Scientist: The starting design is a nanobody against the phosphocarrier protein HPr from Rossellomorea.

Target sequence: MRVQKVNICLIRGLSATNTSYFVQRARSFSSHVTLYKEGCCANGKDLMEVLDLDVRFGNHVTVMTEGEDESHAIVALVALLSGS

Starting nanobody: QVQLVESGGGLVQAGGSLRLSCAASGFTLSFSALAWFRRAPGKEREFVAAIMWFFGITYYADSVKGRFTISRDHAKNTVSLQMNSLRPEDTAVYYCAAARYPSRYPAREEKYDYWGQGTRVTVSA

A model of the two together, with the target as the first chain:
Amino acid sequence: MRVQKVNICLIRGLSATNTSYFVQRARSFSSHVTLYKEGCCANGKDLMEVLDLDVRFGNHVTVMTEGEDESHAIVALVALLSGS
Amino acid sequence: QVQLVESGGGLVQAGGSLRLSCAASGFTLSFSALAWFRRAPGKEREFVAAIMWFFGITYYADSVKGRFTISRDHAKNTVSLQMNSLRPEDTAVYYCAAARYPSRYPAREEKYDYWGQGTRVTVSA
């Protein structure tokens, strides 16, 4: 299991377009992906759950990955959320 | 294989307290969510409380807020429900449930993968 907290540096946060891209990238990993924000979790591979999390610029979001490729998954997904 | 075993149910008078326990085995709880649901006679099963194991974050149904407390014990791999100020309408079979991973909707029973057999709580007037 890998856990990393991210300060969201995407100006538009996880907009509808950014959310679709994030979810597609999360689905490319075999590991399970959980996002946590302000007392709420979301399945990072579920588009509606991530949209409902309402991730905005400047929010703090924790990414959690668990599975065979968890170390690669957390690096890639944190980079996306950081605007890299 | 995953097993959830509830205990602590019984008969108690209105205004009293009761503590339920759920022992989990067969999987790693560190990344999981645990919940209590209940079913009163003639009614559908309803959400009571949930806890996210890693973060310790808790959720409560409005009907139990301020009266019930869900907690975890890392050493014993258990989740407990402390029920205070009990009312006759709290009479139900209480079920422990677990999800391998948390979700956005902790009150939805379809989000839970594993279920215990339940423990009966009867609150007399």

How does it sit on HPr?

Colleague: The structures and binding outcomes we discuss are all computed predictions, not measurements. Numbering is sequential along each chain, with no antibody scheme. The nanobody lies mainly across HPr's strands. Its F31 in CDR1 and F54 and F55 in CDR2 cover a patch around target M64, while CDR2 and CDR3 both touch target C41. CDR3 also reaches a helix bearing the target's acidic E49 and D52.

Scientist: What does the mutation F54→L do?

Colleague: It ranks worse than the start. The phenylalanine rests against target M1, V3 and M64, all nonpolar. Leucine is hydrophobic too, but may cover that patch less fully. This candidate cannot be placed reliably on HPr, so its own contacts are unknown.

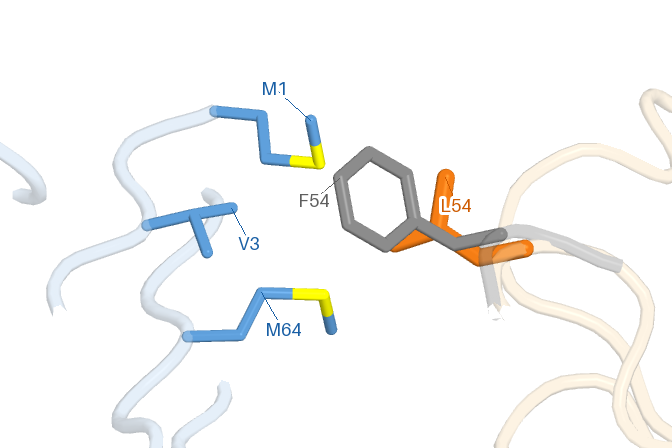
F54→L beside target M1, V3 and M64, with the old side chain gray, the new one orange and target residues blue. These views use one predicted model apiece and draw its polar contacts as dashes; the text counts only contacts that most of the models share.

Scientist: And Y101→F, in CDR3?

Colleague: That comes out behind in the prediction. The tyrosine lies against target H32 and E66 and hydrogen-bonds to E66. Phenylalanine keeps the ring without the hydroxyl, which suggests the bond matters, though the candidate's placement is uncertain.

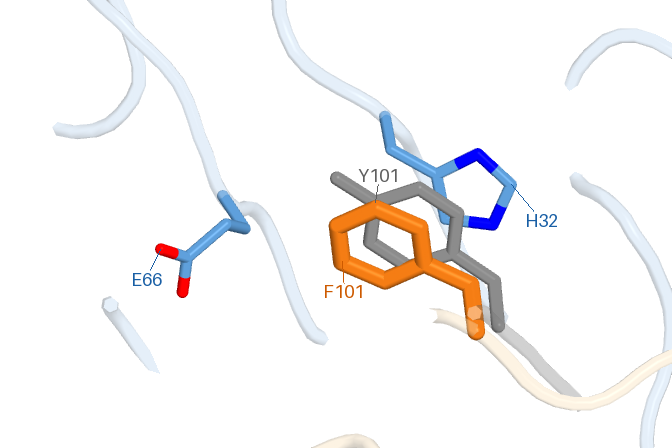
Y101→F with target H32 and E66.

Scientist: How does S103→G fare?

Colleague: It is predicted to weaken binding. This CDR3 serine only grazes target C41 and E49, and no dependable arrangement emerges with glycine, so contacts don't explain the result. Glycine might make the loop too flexible.

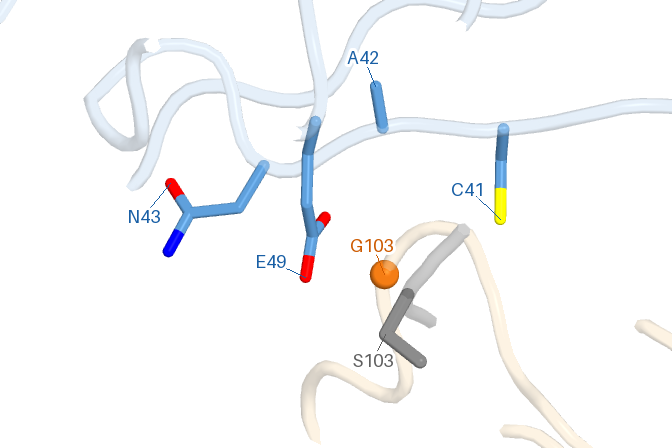
S103→G near target C41, A42, N43 and E49.

Scientist: What about F31→V in CDR1?

Colleague: It scores far below the start. The binder's ring touches target M1, M64 and E66. Valine is short and branches close to the backbone, so it probably cannot reach across them, although the prediction doesn't settle where this candidate sits.

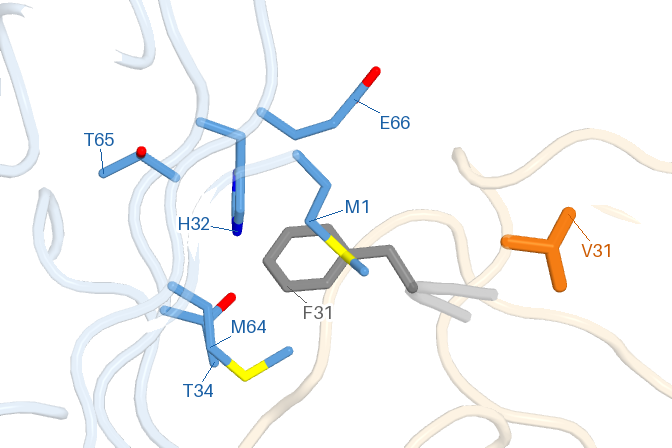
F31→V laid onto the earlier design's pose, with target M1, H32, T34, M64, T65 and E66.

Scientist: What happens with F55→L?

Colleague: The candidate ranks worse. Binder F55 lies over the strand residues Y36, T62 and M64 of HPr. A broad, flat ring plausibly suits that surface better than a branched chain, but there is no trustworthy structure with leucine to confirm it.

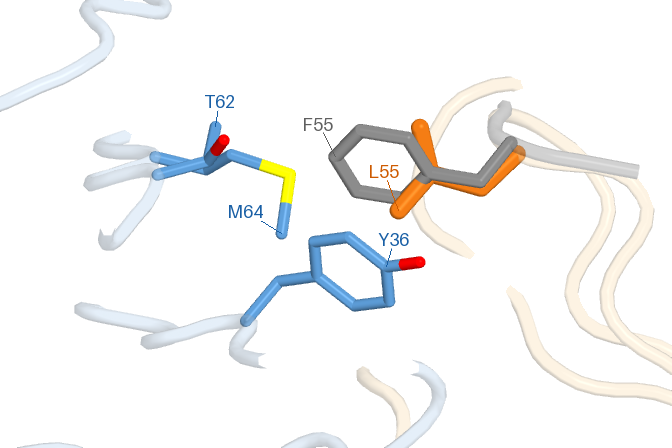
F55→L against target Y36, T62 and M64.

Scientist: Suppose the mutation is Y101→P?

Colleague: It scores below the start. Proline has neither the aromatic ring that meets target H32 nor the hydroxyl for target E66, and it constrains the backbone. Any of these could contribute, and the modelled complex is too uncertain to separate them.

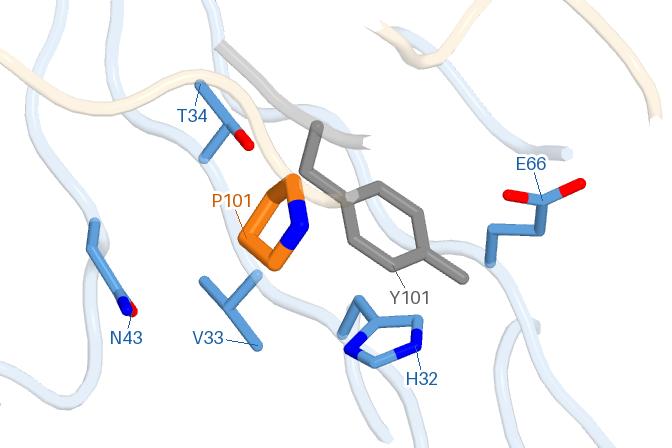
Y101→P among target H32, V33, T34, N43 and E66.

Scientist: How about M52→L + S103→T together?

Colleague: The pair comes out behind in the prediction. Binder M52, in CDR2, leans on target C41, while binder S103 just brushes C41 and E49. Both replacements add branching, which might fit awkwardly there. Their new contacts are unresolved, and neither can be blamed alone.

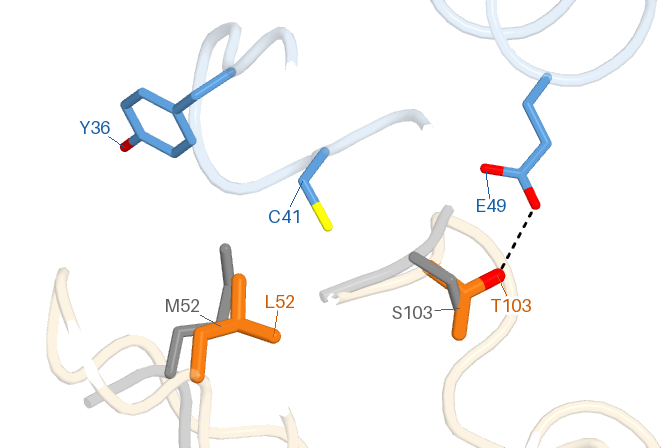
M52→L + S103→T with target Y36, C41 and E49.

Scientist: And P102→A?

Colleague: Predicted binding weakens. This CDR3 proline sits against target C41. Alanine offers less surface and frees the backbone, so it may cost both packing and loop shape. That remains an inference, since the candidate has no well-defined position on HPr.

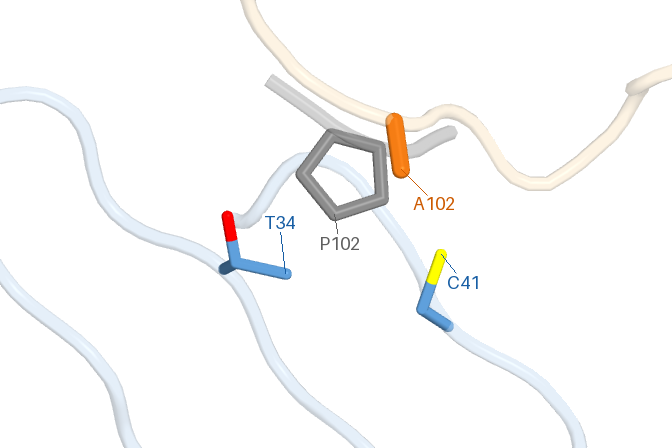
P102→A beside target T34 and C41.

Scientist: What comes of F54→I + Y59→F, both in CDR2?

Colleague: They rank worse, with no reliable placement. Isoleucine replaces the ring that covers target M1, V3 and M64, and phenylalanine lacks the hydroxyl with which binder Y59 bonds to the backbone of target G39. Either loss could matter, though the first echoes F54→L.

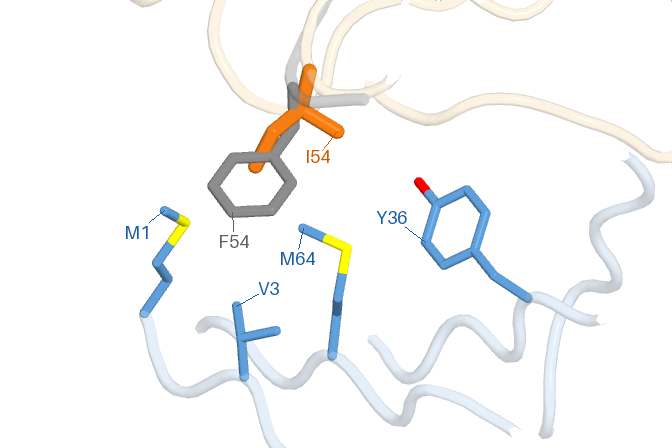
F54→I with target M1, V3, Y36 and M64.

Scientist: Where does Y101→R land?

Colleague: Far behind in the prediction, so the start is still the current lead. Arginine could in principle pair with target E66, but no convincing complex emerges. With the phenylalanine and proline results, this suggests that the site at target H32 and E66 prefers a ring and hydroxyl together.

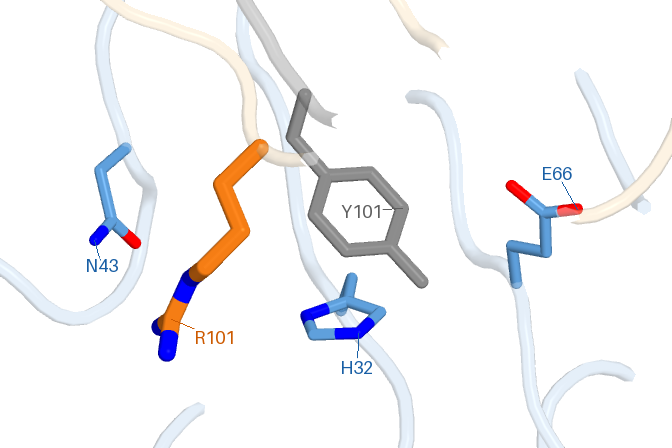
Y101→R near target H32, N43 and E66.

Scientist: What does I57→T do?

Colleague: The modelled interface improves greatly, and this candidate becomes the current lead. In CDR2, isoleucine simply rests against target Y36 and G39. Threonine keeps the G39 contact and hydrogen-bonds to Y36. The likely benefit is a similarly branched side chain that gives the target's tyrosine a polar partner.

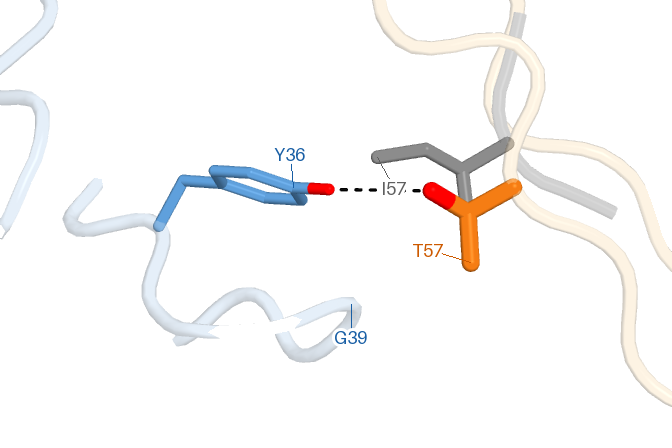
I57→T beside target Y36 and G39.

Scientist: With T57 carried forward, how does P102→F compare?

Colleague: It ranks far worse than the current lead. A large aromatic group replaces the compact proline against target C41, and where it ends up is unclear. Since smaller alanine also loses, proline's particular shape or backbone constraint seems to count.

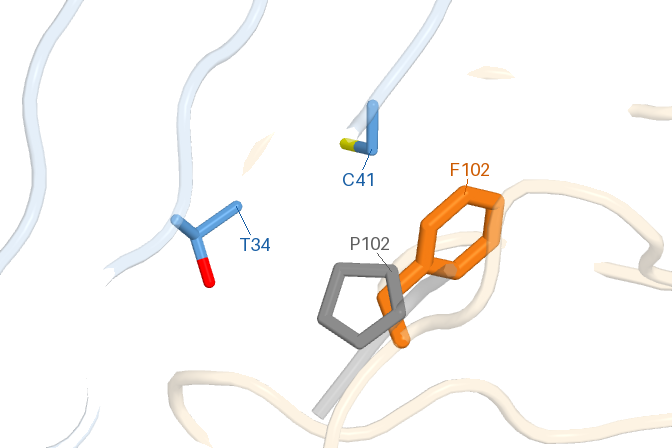
P102→F with target T34 and C41.

Scientist: And F31→W + M52→I?

Colleague: This pair scores above the current lead, and both mutations are carried forward. In the T57 design, binder F31 touches target M1 and M64, whereas tryptophan touches M1 and E66. Binder I52 meets target C41 as methionine does. Those contacts offer no clear explanation, and the gain cannot be assigned to either mutation.

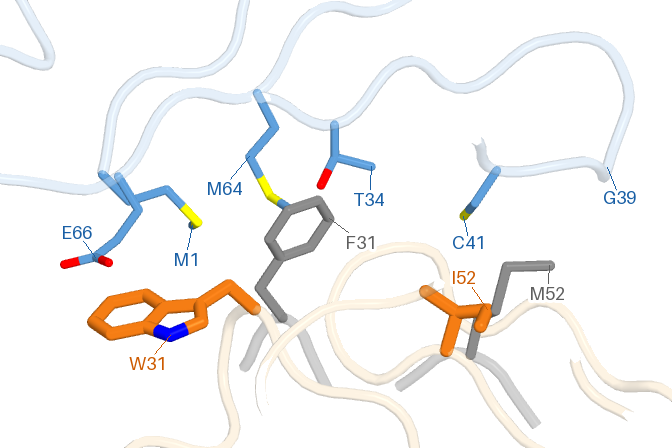
F31→W + M52→I among target M1, T34, G39, C41, M64 and E66.

Scientist: From there, what about I52→F + P102→L?

Colleague: The modelled interface deteriorates sharply. Both new residues still touch target C41, and binder F52 also reaches target Y36. Binder R104, however, loses its packing against target C40, its backbone-to-backbone hydrogen bond with C41, and the bond from its backbone to E49. It gains a salt bridge to target D52, which apparently doesn't compensate. Added bulk at either position may push CDR3 out of place.

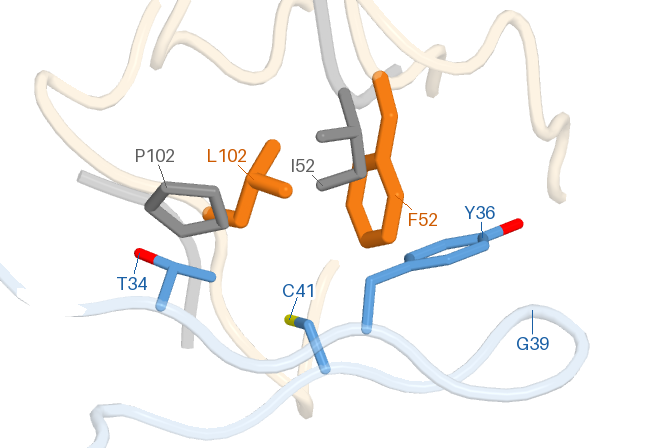
I52→F + P102→L with target T34, Y36, G39 and C41.

Scientist: How does S103→N do?

Colleague: It comes out behind the current lead in the prediction. Serine lightly touches target C41 and E49, and asparagine adds only glancing contact with target A42 and N43. Meanwhile binder R104 loses its hydrogen bond to the backbone of target D52, so the larger residue may disturb its neighbour.

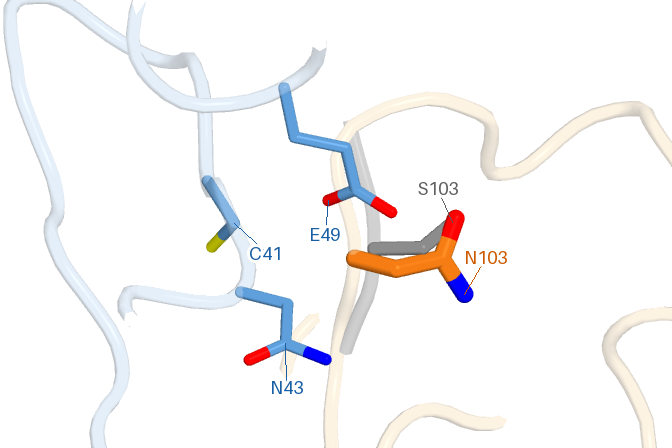
S103→N near target C41, N43 and E49.

Scientist: And W31→M?

Colleague: It is predicted to strengthen binding, and becomes the current lead. Methionine keeps tryptophan's contacts with target M1 and E66 and also reaches M64. A long, flexible, nonpolar chain may settle among the target's methionines better than a rigid double ring, while having the reach that valine lacks.

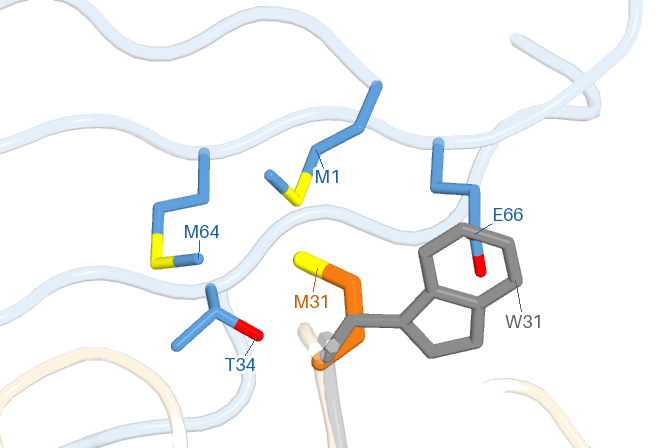
W31→M with target M1, T34, M64 and E66.

Scientist: Which design is best overall?

Colleague: The one carrying F31→M + M52→I + I57→T relative to the start. It ranks far better than the starting nanobody, and its interface is predicted with confidence.

Final sequence: QVQLVESGGGLVQAGGSLRLSCAASGFTLSMSALAWFRRAPGKEREFVAAIIWFFGTTYYADSVKGRFTISRDHAKNTVSLQMNSLRPEDTAVYYCAAARYPSRYPAREEKYDYWGQGTRVTVSA

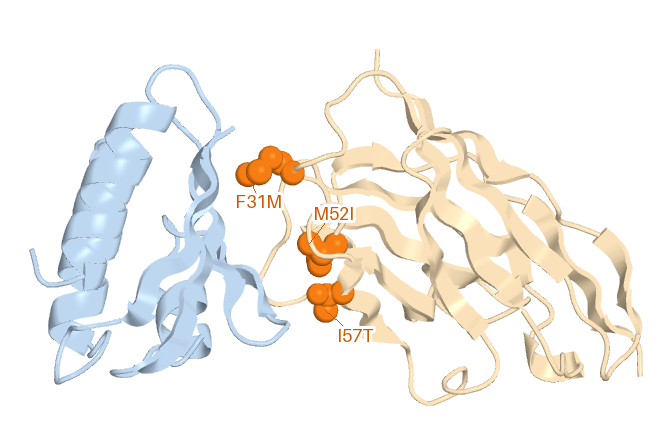
The whole final complex, with the target pale blue, the binder pale orange and side chains that differ from the start as orange spheres.

Scientist: So what does this target want from a binder?

Colleague: The predictions favor nonpolar cover around target M1, V3 and M64: phenylalanines at binder positions 54 and 55, and a long hydrophobic side chain at 31, where methionine ranks above tryptophan. Beside that patch they favor well-placed hydroxyls, most clearly binder T57 for target Y36 and binder Y101 for target E66. Binder Y59 supplies another to the backbone of target G39, though its contribution is never isolated.

Around target C41, they favor compact packing, with proline at binder position 102 and serine at 103. Isoleucine is accommodated at 52, but its separate value is unknown. This arrangement appears to let binder R104 pair its backbone with the target strand. Binder Y105 hydrogen-bonds to target D52 and binder K111 forms a salt bridge with target E49, although no candidate varies them.

The changes to avoid, by these predictions, are shortening binder position 31 to valine, trading the CDR2 phenylalanines for branched aliphatic chains, replacing Y101 even with a charge complementary to target E66, and loosening or crowding CDR3 beside target C41.